User: The target is an AAA domain-containing protein from Nitrosomonas communis.

Target sequence: MKRLILVVGRSGQGKSYLARFLSFGHSFAALSVDEVYLDFVRTHCPMLYFDALNLYISPHYHAILKNRDHSMTHLGRDFVHEWLRYLATKILGLISLHDNVVVEGCLLDHCANEFQSAMASFGQVFVVSVVKQRYFLNDHELSMESVATLGLGMQEGV

Starting minibinder sequence: MDESLIALADRLAALVRAVQRLDISDREARRRLLREFRETLKEFKKALRAVRDSGNTPEELRKLRSLRRSFIRLFRRFFRSIRDHDRRR

In silico complex, binder last:
């Protein structure tokens, strides 16, 4: 059975560190939503590429973005729908090739539950929140090792 | 859209990905990345000269300066990461 872990949380909280732990230690295929967004705007809306790159790089933009609408509704409904379709296509592509997929990014914060519901037919989907290097599933704190074993049953002789 | 400006943005995007994926204990990877920073700086210098010589639009100059600021911020982050790691031993 396939596993998809969606890692959400504000920038700088430790999402990419968890994704690397899963990738290097537990053979997860990892996808950075920020990198997907850069690829999306480079090809679909080059006018935004420079702004997106500046936000991606700057630690000061993370502090500035704390009050910003990460749903990107200020860019228009069609843009948001095209972006979410593009992201969904990339995630489904990884799921088709890999049993264990981790996707991380703050741009998921506003759509993770919708993606969880939409992708439930392809496997088990978990939404893990990261706050200050602490990891939560449905308000239950987990270690990184516990995240890596989500959806794996206890050994019972079978 | 200025093709040289897009090329600089592409190089900077590649640098960002490389910094994020860097195993800071891998000294050869650190050296390779430092070389890429140096080459990218040369490209910024070339682009700034080209803008000065051609009388480009204020918008193109703003974007170039913005990319250069982001490049400098990224380099400071990379250098700080190396110093912090090396101090821990």
């Amino acid at each position: 059975m396939k596993r998809l872990i969606l890692v959400v949380g504000r920038s700088g909280q430790g999402k990419s560190y968890l994704a690397r732990f899963l990738s290097f230690g537990h053979s997860f295929a990892a996808l950075s939503v920020d990198e997907v967004y850069l690829d999306f705007v480079r090809t679909h809306c080059p006018m935004l590429y420079f702004d997106a790159l500046n936000l991606y790089i700057s630690p000061h933009y993370h502090a500035i973005l704390k009050n910003r609408d990460h749903s990107m509704t200020h860019l228009g409904r069609d843009f948001v729908h095209e972006w979410l379709r593009y992201l969904a296509t990339k995630i489904l592509g990884l799921i088709s090739l890999h049993d264990n997929v981790v996707v991380e990014g703050c741009l998921l914060d506003h759509c993770a539950n919708e993606f969880q519901s939409a992708m439930a037919s392809f496997g088990q989907v978990f939404v893990v929140s990261v706050v200050k290097q602490r990891y939560f599933l449905n308000d239950h704190e987990l270690s990184m090792e516990s995240v890596a074993t989500l959806g794996l049953g206890m050994q019972e002789g079978v | 859209m200025d093709e040289s400006l897009i090329a600089l943005a592409d190089r900077l995007a590649a640098l960002v990905r490389a910094v994020q994926r860097l195993d800071i204990s891998d000294r050869e990877a650190r050296r390779r990345l430092l070389r890429e920073f140096r080459e990218t700086l040369k490209e910024f210098k070339k682009a700034l000269r080209a803008v000065r010589d051609s009388g480009n639009t204020p918008e193109e100059l703003r974007k170039l300066r913005s990319l250069r600021r982001s490049f400098i911020r990224l380099f400071r982050r990379f250098f700080r990461s190396i110093r912090d790691h090396d101090r821990r031993r």

Advisor: All structures and effects on binding here are computed predictions, not measurements.

User: The first step makes L5F, A9K, R21H and S70K in the binder. On the target, Leu5 packs against Phe50, Ala9 against Tyr49 and Phe50, Arg21 pairs with Glu35, and Ser70 contacts Asn54 and Ile57. What happens?

Advisor: The variant is predicted to bind far worse, with no reliable pose. Lysine may crowd the space alanine fits, but no substitution is isolated.

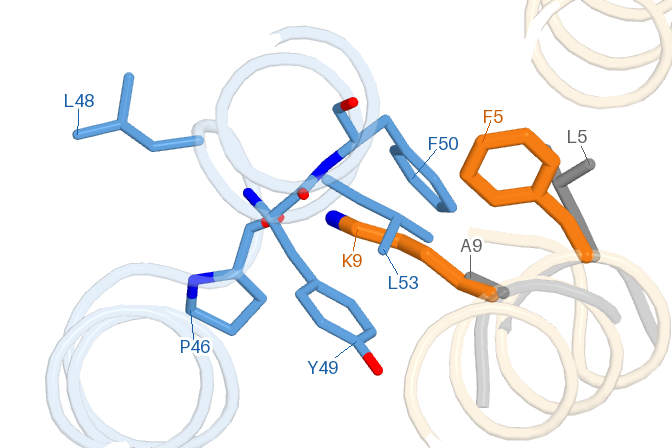
Binder A9K and L5F overlaid on the parent pose near target Tyr49 and Phe50, with old side chains gray, new ones orange and target residues blue. Each close-up shows one of several predicted models, with close polar atoms joined by dashes; some don't hold up in repeat predictions, and the text doesn't count them.

User: What about M1I, A9K, R17K and L67Q? Binder Met1, Ala9 and Leu67 all touch target Phe50, and Arg17 contacts target Glu35 and Asp39.

Advisor: Predicted binding is greatly reduced, and the placement is uncertain. A9K recurs, making it a suspect without proving anything.

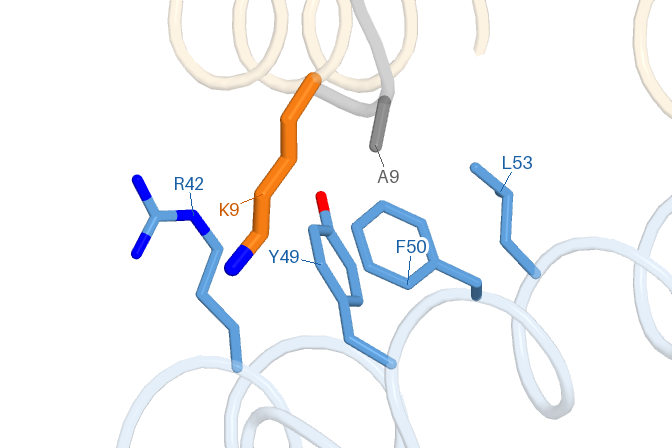
A9K overlaid on the parent pose near target Tyr49 and Phe50.

User: And L5A alone, where the leucine rests on target Phe50?

Advisor: Predicted binding is essentially unchanged, so the parent sequence stays. Alanine only grazes Phe50, suggesting that leucine's bulk contributes little.

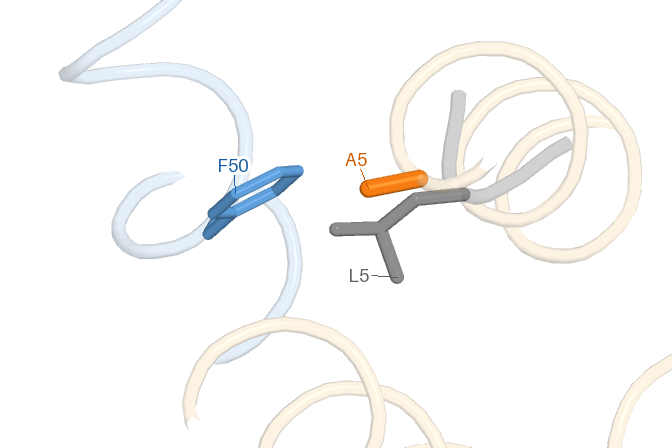
L5A beside target Phe50.

User: Next come L5V, A13S, K63Y and L67F. Binder Leu5, Lys63 and Leu67 lie against target Phe50, while Ala13 brushes target Tyr49 and Leu53.

Advisor: This is predicted to bind much worse, and no trustworthy complex emerges. Two added rings might overcrowd Phe50's surroundings.

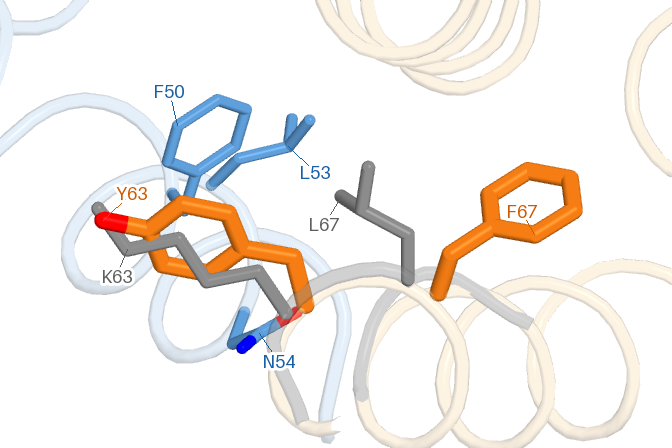
L67F and K63Y overlaid on the parent pose near target Phe50, Leu53 and Asn54.

User: How do I6T, S66N, L67T and R73L fare? On the target, Ile6 grazes Arg42 and Phe50, Ser66 hydrogen-bonds to Asn54, Leu67 meets Phe50, and Arg73 skims Ser58.

Advisor: Predicted binding is sharply reduced, without a dependable pose. Smaller, more polar residues at 6 and 67 may weaken packing, though the four effects cannot be separated.

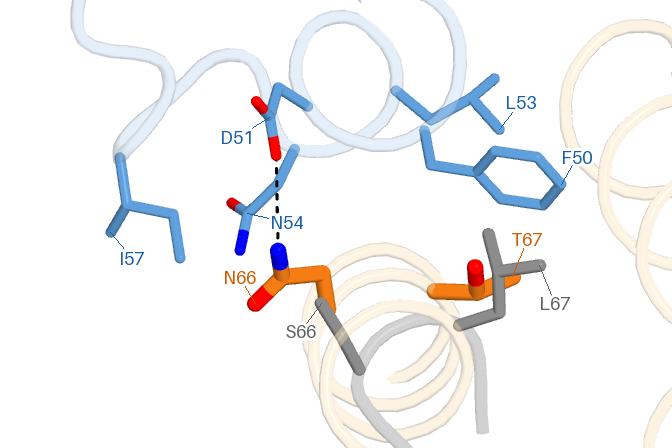
L67T and S66N near target Phe50 and Asn54.

User: What does L12Q do? Binder Leu12 sits against target Leu53 and Ile57.

Advisor: It is predicted to bind far worse, with no convincing placement. A polar amide probably suits those two hydrocarbon side chains poorly.

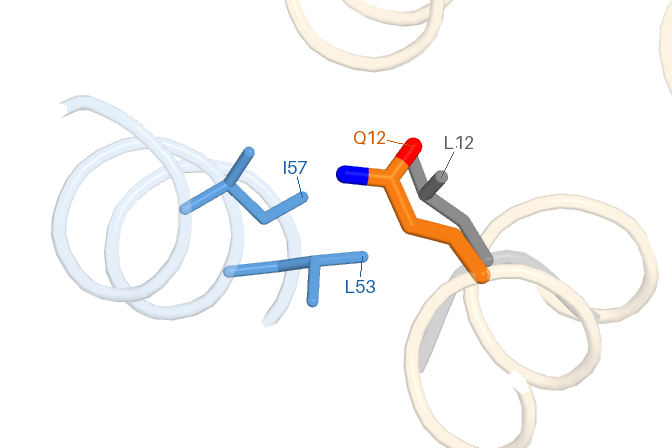
L12Q overlaid on the parent pose near target Leu53 and Ile57.

User: And L5E, L12F, A13S and K63P? On the target, Leu5 and Lys63 touch Phe50, Leu12 touches Leu53 and Ile57, and Ala13 lightly meets Tyr49 and Leu53.

Advisor: Again predicted binding is greatly reduced and the pose unreliable. Proline could disrupt the binder's third helix, or phenylalanine could be too large at 12.

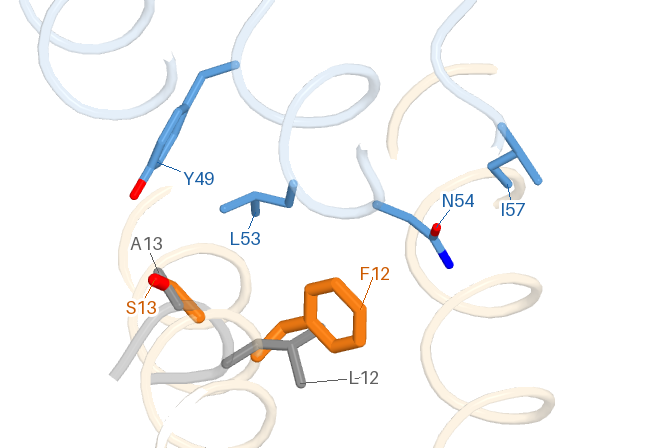
L12F and A13S near target Tyr49, Leu53 and Ile57.

User: Consider M1F, R21N, L67Y and S70E. Binder Met1 and Leu67 contact target Phe50, Arg21 forms a salt bridge with target Glu35, and Ser70 hydrogen-bonds to target Asn54.

Advisor: The combination is predicted to bind much worse, leaving no credible pose. Losing the charge pair or enlarging 67 and 70 could each contribute.

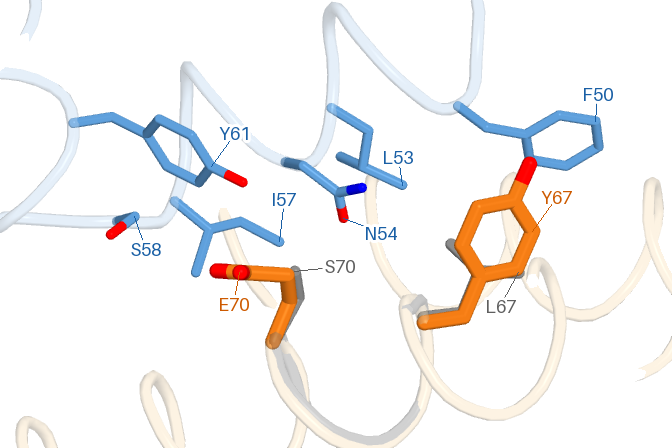
L67Y and S70E overlaid on the parent pose near target Phe50, Asn54 and Ile57.

User: What about L67H alone, replacing the leucine against target Phe50?

Advisor: Predicted binding is reduced, and the placement is doubtful. Every replacement so far is more polar or bulkier, so leucine's shape and nonpolar character may both matter, although only histidine is tested alone.

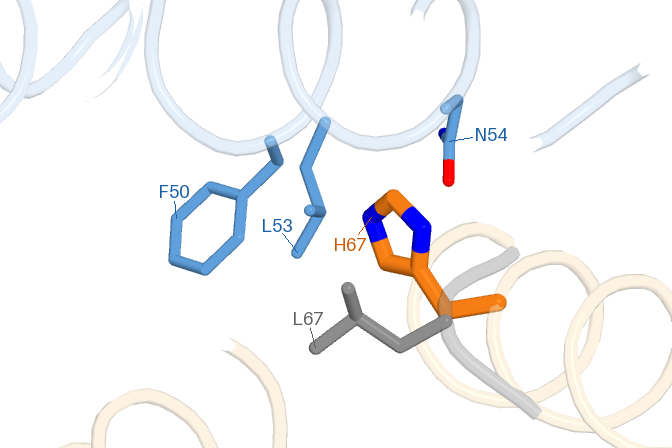
L67H overlaid on the parent pose near target Phe50, Leu53 and Asn54.

User: Now take I6R, D10W, Q20L and L74M. On the target, Ile6 brushes Arg42 and Phe50, Asp10 bonds with Arg42 and Tyr49, Gln20 hydrogen-bonds to Tyr56, and Leu74 grazes Ile57.

Advisor: This variant is predicted to bind far worse and has no reliable pose. Removing an acid and adding a positive charge near Arg42 is one plausible cause.

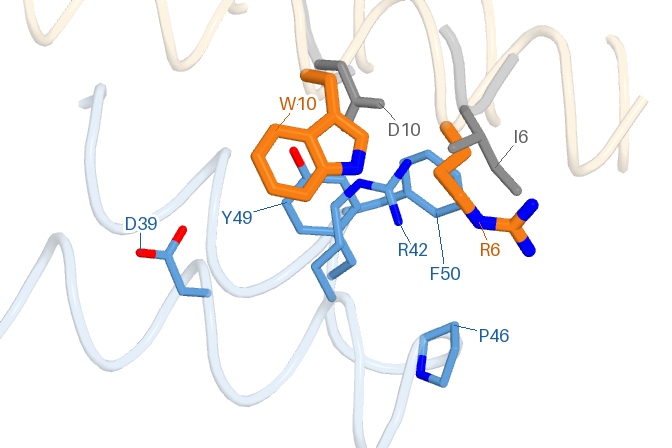
D10W and I6R overlaid on the parent pose near target Arg42 and Tyr49.

User: How does L5Q do, at the leucine packing on target Phe50?

Advisor: Predicted binding is improved, and this becomes the parent sequence. Gln5 still packs against Phe50. Binder Met1 gains target Tyr49, Leu64 gains target Phe50, and Lys63 forms a salt bridge with target Asp51. The benefit may come from these neighbors settling differently.

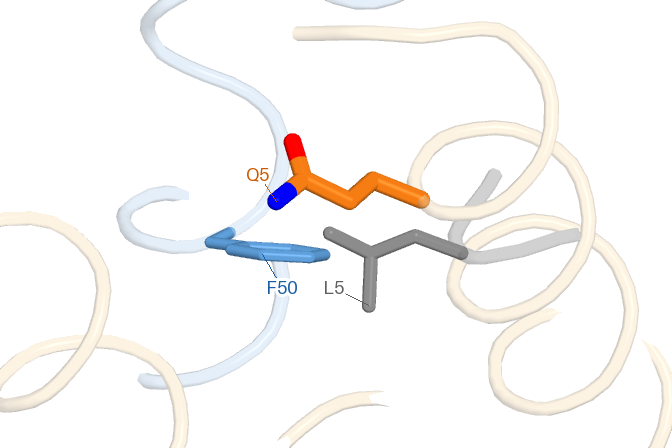
L5Q beside target Phe50.

User: And R17N? Binder Arg17 has a salt bridge to target Asp39.

Advisor: It is predicted to bind much worse, with an uncertain pose. Short, neutral asparagine presumably cannot replace arginine's reach and charge at this acidic patch.

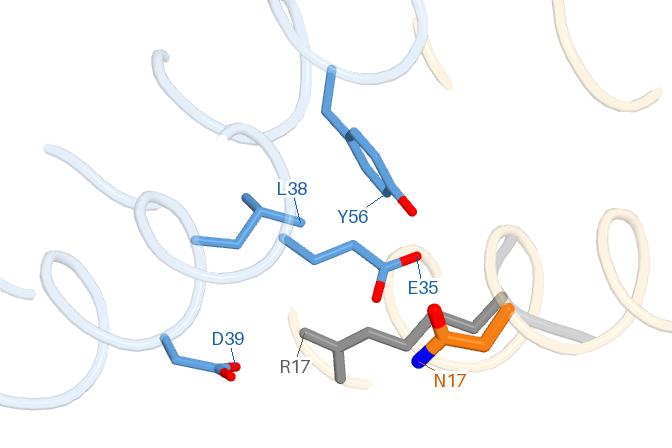
R17N overlaid on the parent pose near target Glu35 and Asp39.

User: What follows from V16K, where the valine packs against target Tyr56 and Ile57?

Advisor: Predicted binding is greatly reduced. Lys16 instead contacts target Leu53 and hydrogen-bonds to its backbone. The binder shifts, losing its salt bridges to target Asp39 and Asp51. A long, charged side chain seems not to fit the original arrangement.

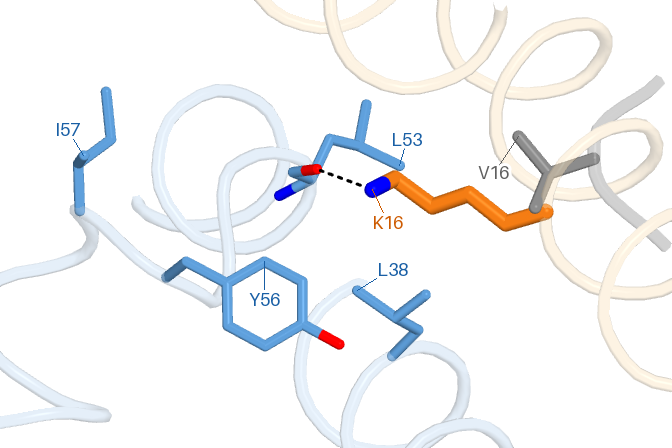
V16K near target Leu53, Tyr56 and Ile57.

User: What about A13F? Binder Ala13 makes only faint contact with target Tyr49 and Leu53.

Advisor: This is predicted to bind better and is carried forward. The ring reaches target Glu35, Leu38 and Tyr56, apparently filling space that alanine leaves empty. Binder Arg17 loses its bridge to target Asp39, so that particular pair is evidently dispensable here.

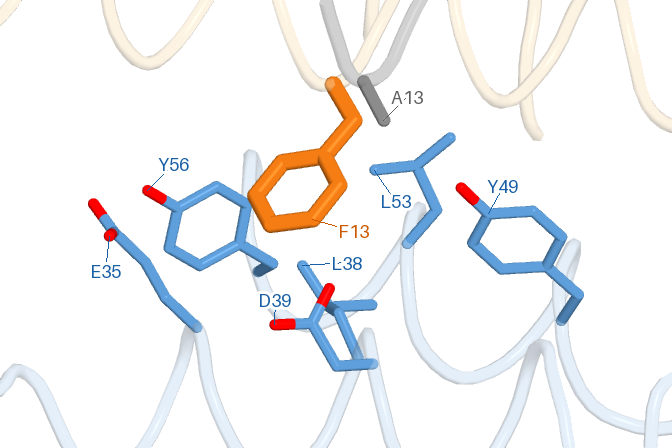
A13F near target Glu35, Leu38 and Tyr56.

User: Next are Q5A, I6F, V16A and S70T. On the target, Gln5 touches Phe50, Ile6 skims Arg42 and Tyr49, Val16 meets Tyr56 and Ile57, and Ser70 contacts Asn54 and Ile57.

Advisor: Predicted binding is improved, and all four join the parent sequence. Phe6 packs against target Arg42, Pro46, Tyr49 and Phe50, while the other three keep their partners. Binder Phe13 adds target Leu53, but Lys63 loses target Asp51 and Leu64 loses target Phe50. Phe6's broad contact is an appealing explanation, though it is never tested alone.

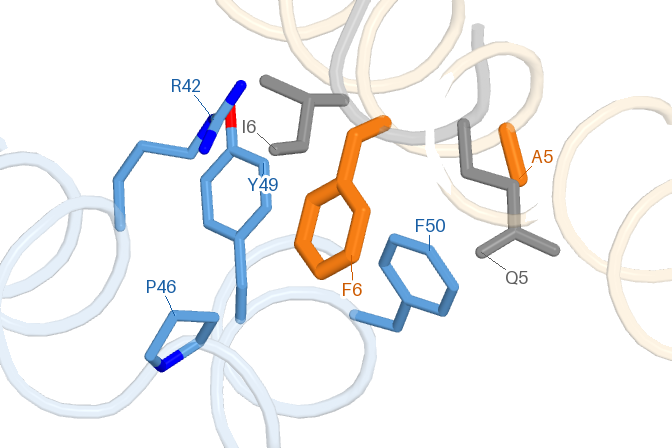
I6F and Q5A near target Arg42, Pro46, Tyr49 and Phe50.

User: And F13L? Binder Phe13 contacts target Glu35, Leu38, Leu53 and Tyr56.

Advisor: The variant is predicted to bind far worse. Leucine keeps three partners but loses Glu35, which forms a salt bridge with binder Arg17 instead. That modest change hardly explains the size of the drop, though a broad ring may fill the site better.

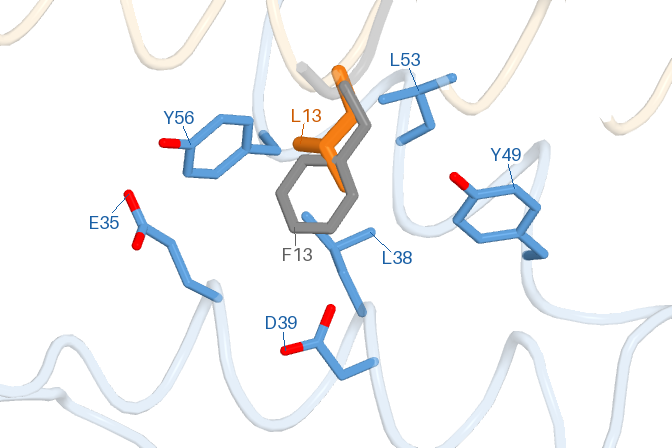
F13L near target Glu35, Leu38, Leu53 and Tyr56.

User: What does L74F do? Binder Leu74 now packs against target Ile57.

Advisor: It is predicted to bind better and is kept. Phe74 contacts Ile57, while binder Leu12 and Ala16 lose it. Binder Lys63 regains its bridge to target Asp51, and Ser66 hydrogen-bonds to target Asn54. The larger ring may reseat the third helix favorably.

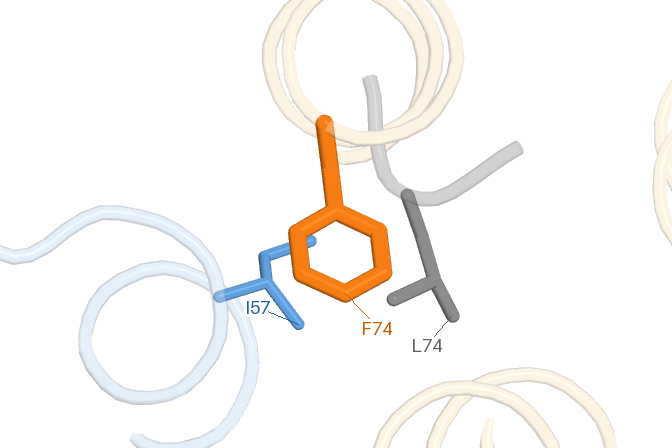
L74F beside target Ile57.

User: Which design is best overall, and what does this target want?

Advisor: The design from that step is predicted to bind far better than the start, with a confidently modelled interface. It carries L5A, I6F, A13F, V16A, S70T and L74F.

Final sequence: MDESAFALADRLFALARAVQRLDISDREARRRLLREFRETLKEFKKALRAVRDSGNTPEELRKLRSLRRTFIRFFRRFFRSIRDHDRRR

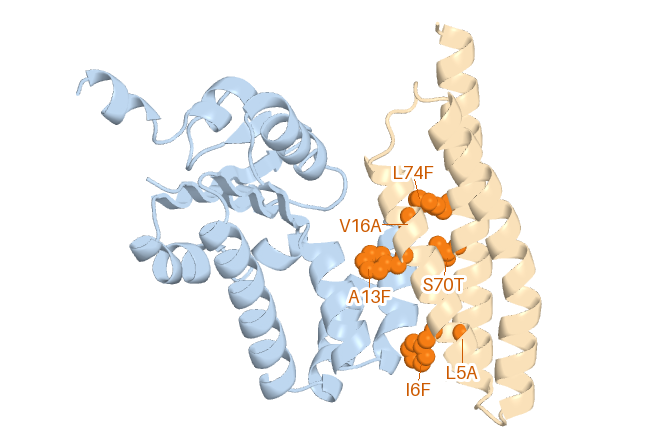
The final complex, with the target pale blue, the binder pale orange and side chains that differ from the start as orange spheres.

The predictions favor nonpolar coverage of target Tyr49, Phe50, Leu53, Tyr56 and Ile57 by the binder's first and third helices. Single substitutions support phenylalanine at binder positions 13 and 74 and leucine at 12 and 67. Phe6, small residues at 9 and 16, and Thr70 also fit, on less direct evidence. Position 5 needs no large hydrophobic side chain.

Around this core, the favored design pairs binder Asp10 with target Arg42, Arg21 with target Glu35, and Lys63 with target Asp51. Binder Gln20 hydrogen-bonds to target Tyr56, and Ser66 and Thr70 to target Asn54.

The predictions argue against polar replacements at binder positions 12 and 67, lysine at 16, leucine in place of Phe13, asparagine in place of Arg17 and, less certainly, lysine at 9.